Side-chain requirements of a minibinder against an AhpD-family protein

The target is an alkylhydroperoxidase-like protein of the AhpD family, from Burkholderiaceae.

Target sequence: MNDMKLGDQLNLRQIFLKIPDLALPIIDCFQHLMRGPSSLSPGERELIYSYTSGLDGCHFCAFSHRHCAIGLGIPESVFSVPRDRIGAADLPAETRERLAFASSLHALERDSMSLTAPVLSNHPASAREDVVRVTAFTAFMNRVIDGLGAISPDAMHVIAGKSLAQFGYLQVRKDVESLINATGSHPTQRLDGLPSDWPGITSPLDATMAWLNAVTAQLLRQNSGISTQLRLDIRQAVLGSRKYPDDVNGTQQSRTERDDALLQFAVAVGTSKARSVADDFARLRGQGWTDRDIIDAVLIAAGAACSLRVTAGMDALANLT

Starting binder sequence: SIEEQIVKELEEAKGDVEALRKMIKKFKPHLSSEIIYNIAQLHFDGDLKKIKKFAKDNKLKLD

Backbone model:
């Protein structure tokens, strides 16, 4: 068993060892979404990922994927353009328009999306939908990484980005699989094969949705340290967060101080607001929450943040027809 | 910066395994196993046999 705890300086590979049931499926989703068939180039998908990661404050993701995008042909100057000046970015017009929509969707700003989504009406439907898929998956990953306190001690963003540009996510998958095997952190549940083997998958969105449904079902199972009602409360609170119509039952029920602490933490993760994650872990442990409970709360919050963006984005695109 | 120097020396070491070894040794206090693996991937163009041989010959644990 890995002896490192939440709050230690965990790199990305060690984060995957904390979620061994999901590690390889997540990396497969990365590879399928970011390198699989799409109307969007790999460079544009990495641009969307990097740009929206920056809006979340996930600095390692933002900078590594920035250099990945540059290695895939995105001009470096694009990454100095602030959000309100995306129209001046040195990109093809359609790419600028899709990036503006991604930025609006990421922020869940309904007024902004009502301006950016109609601009996409002449874009291929698959390209518009892939913007939603990339943006939603970015929201999931940023929250997992930040919520579990991943830190890269090296901060070698250029080298990491060059490797991702050249080799995609397949080498990361092989490396993580080797670590799982070496530590005996074998998955207890295996999701069906996402890229090529999953029945009915015709696009990265289908793979992302199937995966998120499986994770949600697993994390909402009755036999965990987090009660079924608290798990649902976490999900509903994140779905009801800011800038998009509520899907939330809305009212906070009477809760113990212990349960409220986990809920407050999970909502902070799900709304991507920077906090001292180490202080949060100490507080939650003082309330009797285990590392497994904290990991589960992060995954529920991240899944909800992803689902919210899939729903909001697809609703915005459906109005174009 | 240290990363700028590493990137420059990695480019200069292209095709030269001994130069790669010296570079990794020189910068090792700044390199995690993950970054050393990325450097080897870039140098050997993802050739796992060459990467594993390099790691074995130089007693590098690439985690």
């Amino acid at each position: 068993m890995n002896d490192m705890k939440l709050g230690d300086q965990l790199n990305l590979r060690q984060i995957f060892l904390k979620i061994p049931d999901l590690a390889l499926p997540i990396i497969d989703c990365f590879q399928h979404l970011m390198r699989g068939p799409s109307s969007l180039s790999p460079g544009e998908r990495e641009l969307i990922y990097s740009y929206t990661s920056g809006l979340d404050g996930c600095h390692f993701c933002a900078f590594s994927h920035r250099h990945c995008a540059i290695g895939l042909g995105i001009p470096e100057s694009v990454f100095s353009v602030p959000r309100d000046r995306i129209g001046a970015a040195d990109l093809p017009a359609e790419t600028r328009e899709r990036l503006a929509f991604a930025s609006s969707l990421h922020a869940l700003e309904r007024d902004s999306m009502s301006l950016t989504a109609p601009v996409l009406s002449n874009h291929p439907a698959s390209a518009r939908e892939d913007v939603v898929r990339v943006t939603a998956f970015t929201a999931f990953m940023n929250r997992v990484i930040d919520g579990l306190g991943a830190i890269s001690p090296d901060a070698m963003h250029v080298i990491a980005g060059k490797s991702l540009a050249q080799f995609g996510y397949l080498q990361v998958r092989k490396d993580v699989e080797s670590l799982i095997n070496a530590t005996g952190s074998h998955p207890t549940q295996r999701l069906d094969g996402l890229p090529s083997d999953w029945p009915g998958i015709t696009s990265p969105l289908d793979a992302t949705m199937a995966w998120l449904n499986a994770v949600t079902a697993q994390l909402l199972r009755q036999n965990s340290g987090i009660s079924t009602q608290l798990r649902l409360d976490i999900r509903q609170a994140v779905l009801g967060s800011r800038k998009y119509p509520d899907d939330v039952n809305g009212t906070q029920q009477s809760r113990t101080e212990r349960d409220d602490a986990l809920l407050q933490f999970a909502v902070a993760v799900g709304t991507s607001k920077a906090r001292s994650v180490a202080d949060d872990f100490a507080r939650l442990r003082g309330q009797g929450w285990t590392d497994r409970d904290i990991i589960d709360a992060v995954l529920i919050a991240a899944g909800a943040a992803c689902s919210l963006r899939v729903t909001a984005g697809m609703d915005a695109l459906a109005n174009l027809t | 910066s240290i990363e700028e120097q590493i990137v420059k020396e990695l480019e200069e070491a292209k095709g030269d395994v001994e130069a790669l070894r010296k570079m990794i040794k020189k910068f090792k206090p700044h390199l995690s196993s993950e970054i050393i693996y990325n450097i080897a991937q870039l140098h050997f163009d993802g050739d796992l046999k060459k990467i594993k041989k390099f790691a074995k010959d130089n007693k590098l644990k690439l985690d």

Nothing here has been assayed: all structures and all effects on binding are model predictions.

The first variant, Y37F/N38H, is predicted to strengthen the interface and becomes the reference. Both mutations lie in binder helix 3. Phe37 gives up the tyrosine's hydrogen bond to target Gln171 but still rests against target Asp175. Where Asn38 only packed against target Ser163, His38 hydrogen-bonds to it and also reaches target Ala160. A ring able to do both may suit this site, though the mutations' effects cannot be separated.

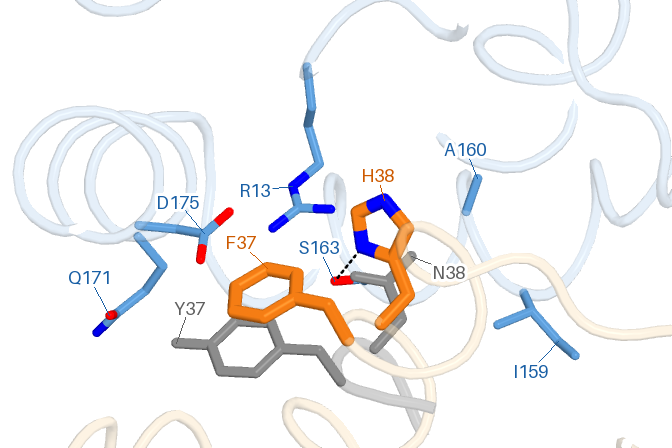
Y37F/N38H near target Ala160, Ser163, Gln171 and Asp175, with old side chains in gray, new ones in orange and target residues in blue. These views use one predicted model apiece and draw its polar contacts as dashes; the description keeps to bonds found in a majority of the models.

For H38E/K52Q, the computed consequence is a loss in complex formation. Glu38 trades the histidine's contacts for a salt bridge with target Arg13, while Gln52, in helix 4, drops the lysine's hydrogen bond to target Ser178. Binder Gln41 also loses its bond to target Ser163. The new charge pair apparently cannot compensate.

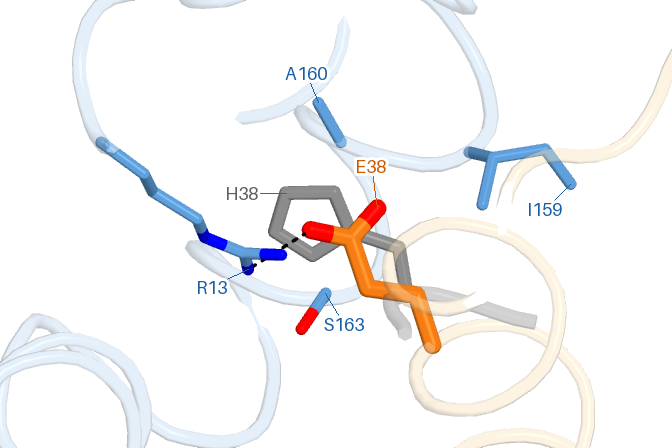
H38E with target Arg13, Ala160 and Ser163.

L31M/I39Q greatly weakens predicted binding, leaving no reliable model of the complex. In the reference, the binder's loop residue Leu31 only grazes target Met156, whereas its Ile39 lies against target Ile159. A polar amide at that hydrophobic contact is the likelier cause, although it is not tested alone.

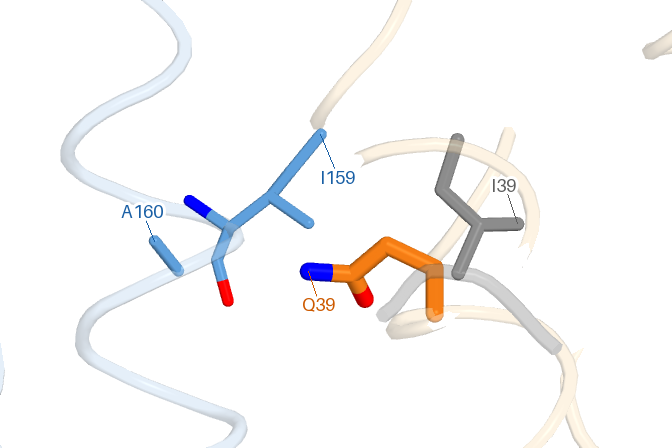
I39Q, overlaid on the reference pose, beside target Ile159 and Ala160.

L31I/D45E/L62A counts as a severe setback in the model, again without a dependable placement. Binder Leu31 and Asp45 had only marginal contacts, and Leu62 bonded to target Arg13 through its backbone, which alanine could also do. The contacts do not explain so large a loss.

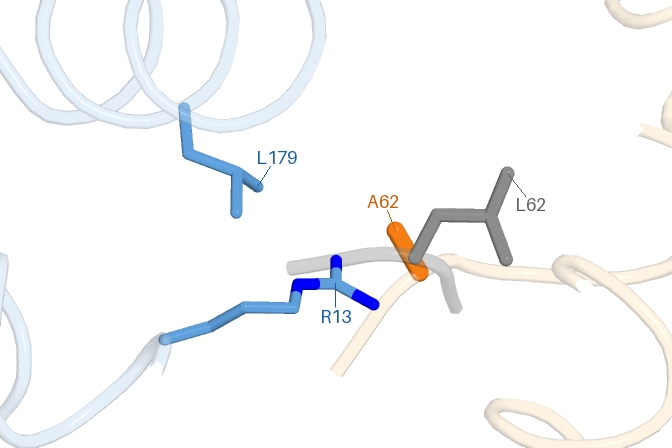
L62A with target Arg13 and Leu179.

In the L48W variant, predicted binding is greatly enhanced, and it becomes the reference. Leu48, in binder helix 4, touched only target Lys174; the tryptophan extends across target Lys174, Asp175 and Ser178. Its broad indole ring probably covers more of this helical surface, where even charged residues offer aliphatic carbons for packing.

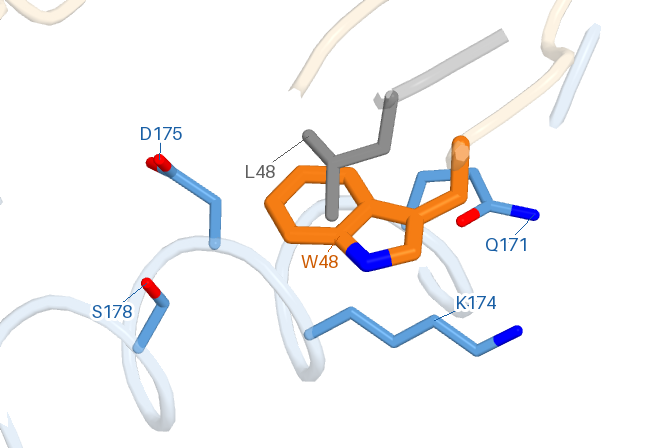
L48W with target Gln171, Lys174, Asp175 and Ser178.

The model indicates that L42Y/G46L weakens the interface drastically, and no credible complex emerges. Binder Leu42 had packed against target Lys162 and Ser163, and the backbone of loop residue Gly46 had bonded to target Gln171. Tyrosine may crowd the target helix, or leucine may disfavor a loop conformation that glycine adopts easily.

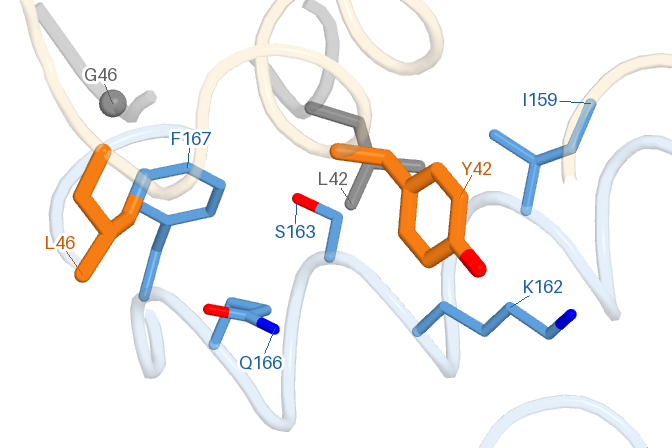
L42Y/G46L near target Lys162, Ser163, Gln166 and Phe167.

D45A makes essentially no difference to computed complex formation and is not retained. Alanine sits against target Phe167 as the aspartate did, suggesting that this loop position does not need a carboxylate.

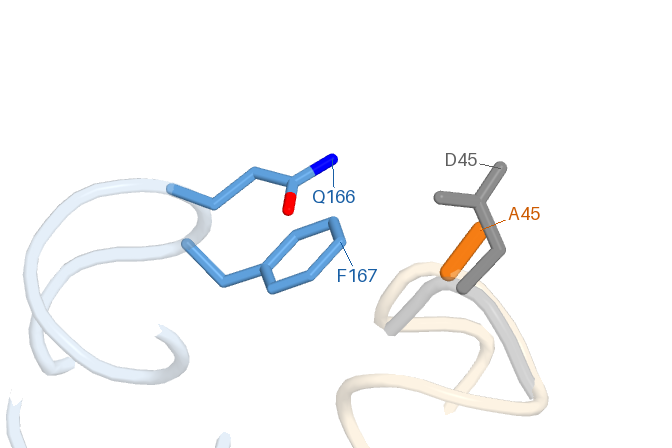
D45A beside target Gln166 and Phe167.

A13V/I39M/L42M leaves predicted binding about as it is, and the reference stands. Binder position 13, in helix 1, has no persistent target contact before or after. Met39 touches target Ile159 more lightly than isoleucine did, and Met42 keeps the leucine's packing on target Lys162 and Ser163. Both sites seem to tolerate a flexible hydrophobic chain.

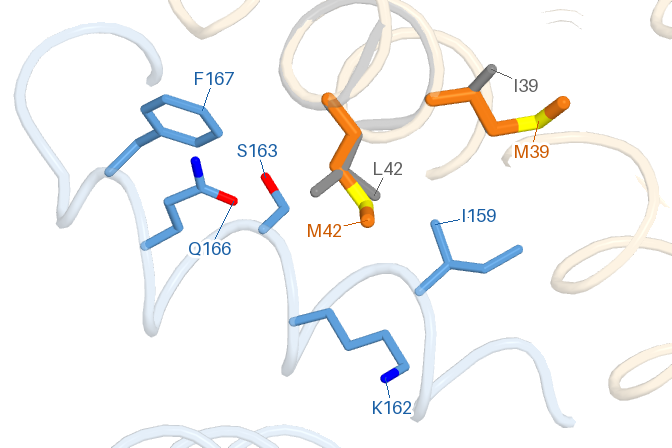
I39M/L42M with target Ile159, Lys162 and Ser163.

S33Y/L42F/D63N ranks as a major predicted loss, with no trustworthy binding geometry. It replaces binder Ser33, which hydrogen-bonded to target Arg13, and the terminal Asp63, which bonded to target Asn11 and Gln14. It also puts another aromatic ring at binder position 42. Bulk at 33 or 42 is a plausible cause, but neither is isolated.

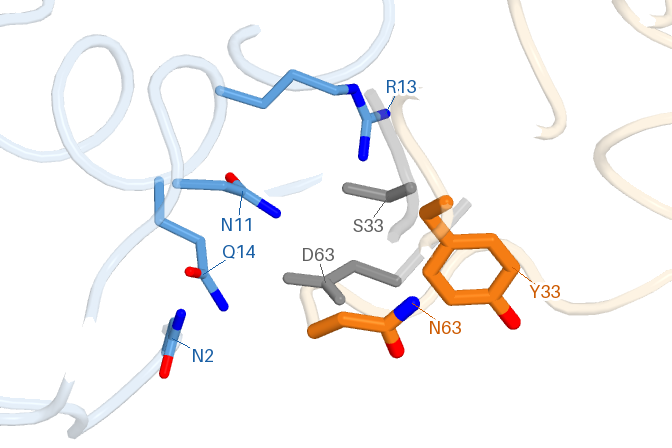
S33Y/D63N near target Asn11, Arg13 and Gln14.

With W48N, modelled binding is sharply diminished. The small amide only brushes target Gln171, abandoning the tryptophan's packing across target Lys174, Asp175 and Ser178. The order at this binder position, tryptophan above both leucine and asparagine, suggests that broad nonpolar coverage is what matters.

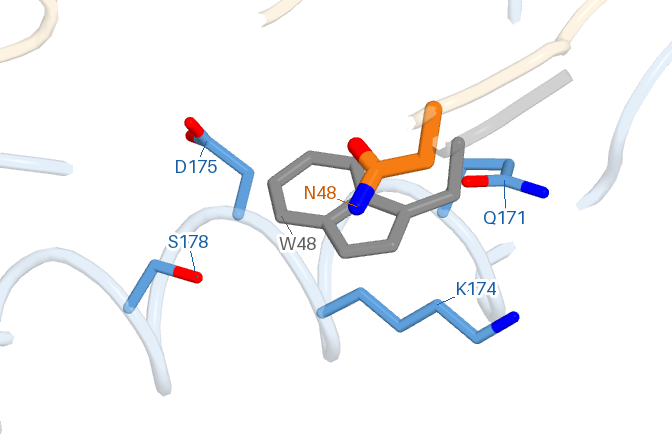
W48N with target Gln171, Lys174, Asp175 and Ser178.

According to the model, L10F/I39M/D45N strengthens the interface, and all three mutations enter the reference. Phe10, in binder helix 1, reaches target Ile159, where leucine had no lasting contact. Met39 and Asn45 preserve packing on target Ile159 and Phe167, respectively. Binder Glu11 gains a salt bridge with target Lys162, while binder Glu3 loses its bonds to the target backbone. The added ring is a plausible contributor, though its share is unknown.

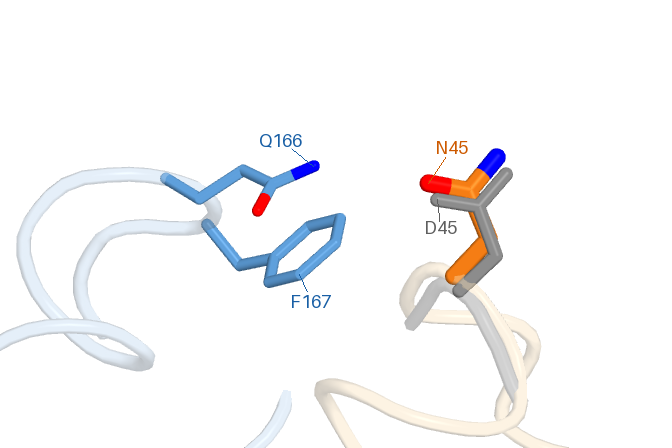
D45N beside target Gln166 and Phe167.

The predicted result of F10I/L42V/G46S is a heavy loss, with the binder in a different pose. None of the three new residues holds a stable target contact, so the packing of positions 10 and 42 on target Ile159, Lys162 and Ser163 disappears. Shorter, β-branched side chains may fail to reach, or the loop may again suffer without its glycine.

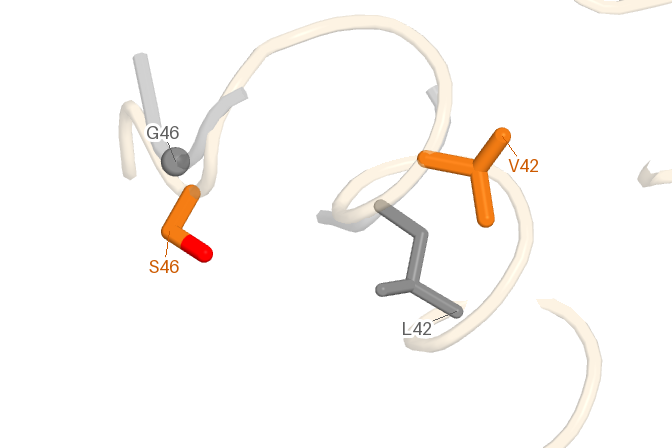
L42V/G46S, with the previous binder overlaid on the new pose and no target residue near enough to draw.

E3I/I35L/D63E weakens predicted binding. Ile3 removes a like-charge approach to target Asp154, but packs on target Ala155 instead of Met156. Leu35, in helix 3, keeps target Met156 and exchanges His157 for Ile159. Glu63 loses the aspartate's hydrogen bond to target Asn11. Any relief of repulsion appears to be outweighed by the other changes.

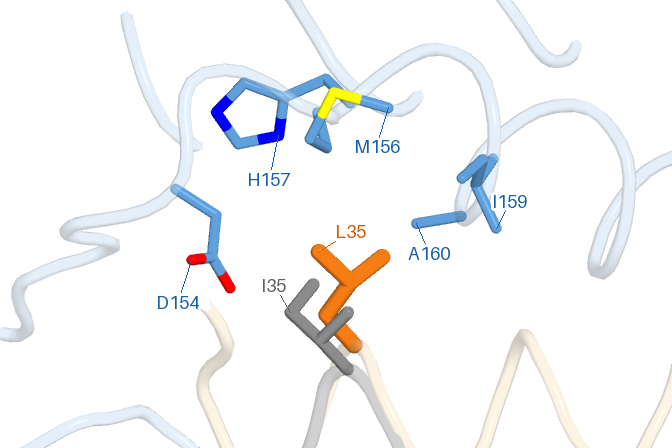
I35L with target Met156, His157 and Ile159.

D16N/A40L/L42M/D63W comes out as a computed improvement and is carried forward whole. Binder positions 16 and 40 make no sustained target contact before or after, and Met42 packs as leucine did. The conspicuous change is at the binder's terminus: Trp63 leaves target Asn11, hydrogen-bonds to target Asp175, including its backbone, and packs on target Ser178 and Leu179. This mixed polar and nonpolar patch plausibly suits an indole, although no variant isolates the mutation.

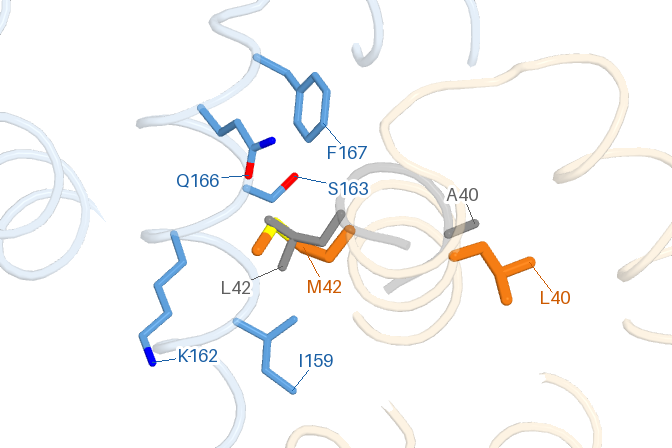
A40L/L42M near target Ile159, Lys162 and Ser163.

In the L62M variant, predicted binding is diminished. This binder loop residue keeps its backbone hydrogen bond to target Arg13, so the contacts offer no explanation. Leucine may hold the end of the chain in place better.

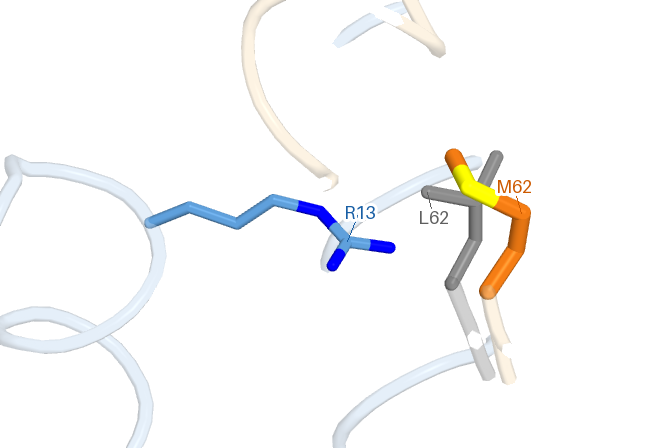
L62M beside target Arg13.

The model finds that S32Y/S33Y/H38Q severely weakens the interface, yielding no convincing complex. Binder Ser32 had only skimmed target Asn11, but Ser33 had bonded to target Arg13, and His38 had engaged target Ile159, Ala160 and Ser163. The tyrosines may be too bulky, or the histidine's removal may be costly in itself.

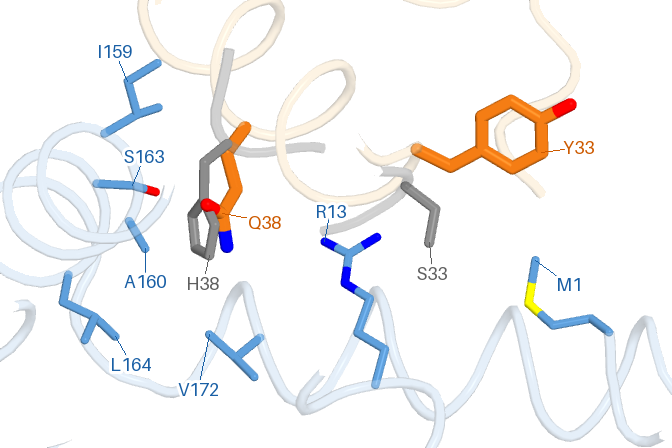
S33Y/H38Q with target Arg13, Ile159, Ala160 and Ser163.

For H38Q alone, the computed outcome is a large loss. Glutamine retains packing on target Ala160 but gives up target Ile159 and the hydrogen bond to Ser163; binder Trp63 also loses its bond to the backbone of target Asp175. Histidine's compact ring seems to combine packing and bonding in a way the flexible amide does not.

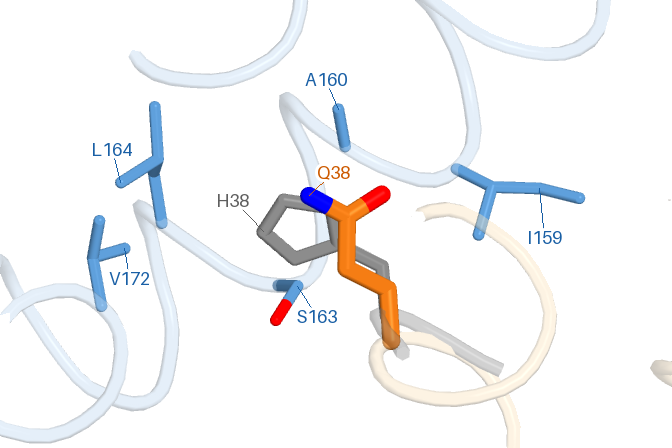
H38Q with target Ile159, Ala160 and Ser163.

The best design overall is therefore the D16N/A40L/L42M/D63W variant, which inherits Y37F/N38H, L48W and L10F/I39M/D45N. It is predicted to bind far better than the starting design, with a confidently modelled interface.

Final binder sequence: SIEEQIVKEFEEAKGNVEALRKMIKKFKPHLSSEIIFHMLQMHFNGDWKKIKKFAKDNKLKLW

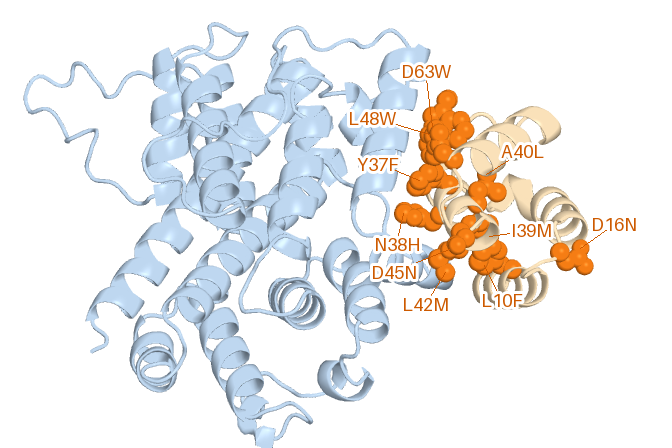
The final complex, with the target in pale blue, the binder in pale orange and side chains that differ from the start as orange spheres.

The predictions favor a binder that covers the target's helical surface from Met156 to Leu179. The clearest requirements, each supported by single mutations, are tryptophan at binder position 48, over target Lys174 and Asp175, and histidine at 38, against target Ile159, Ala160 and Ser163. Leucine is also preferred to methionine at 62. On less direct evidence, the model favors hydrophobic binder residues around target Met156 and Ile159 (Phe10, Ile35, and isoleucine or methionine at 39), leucine or methionine at 42, phenylalanine at 37 and tryptophan at 63. Polar contacts complete the interface: binder Glu11, Ser33, Gln41 and the Gly46 backbone meet target Lys162, Arg13, Ser163 and Gln171, respectively. Binder position 45 appears permissive, accepting aspartate, alanine or asparagine.

The predictions argue most directly against asparagine at binder position 48 and glutamine at 38. Glutamate at 38, glutamine at 39, tyrosine at 33, an aromatic residue or valine at 42, and replacement of Gly46 are also best avoided, with the reservation that each was seen only alongside other mutations.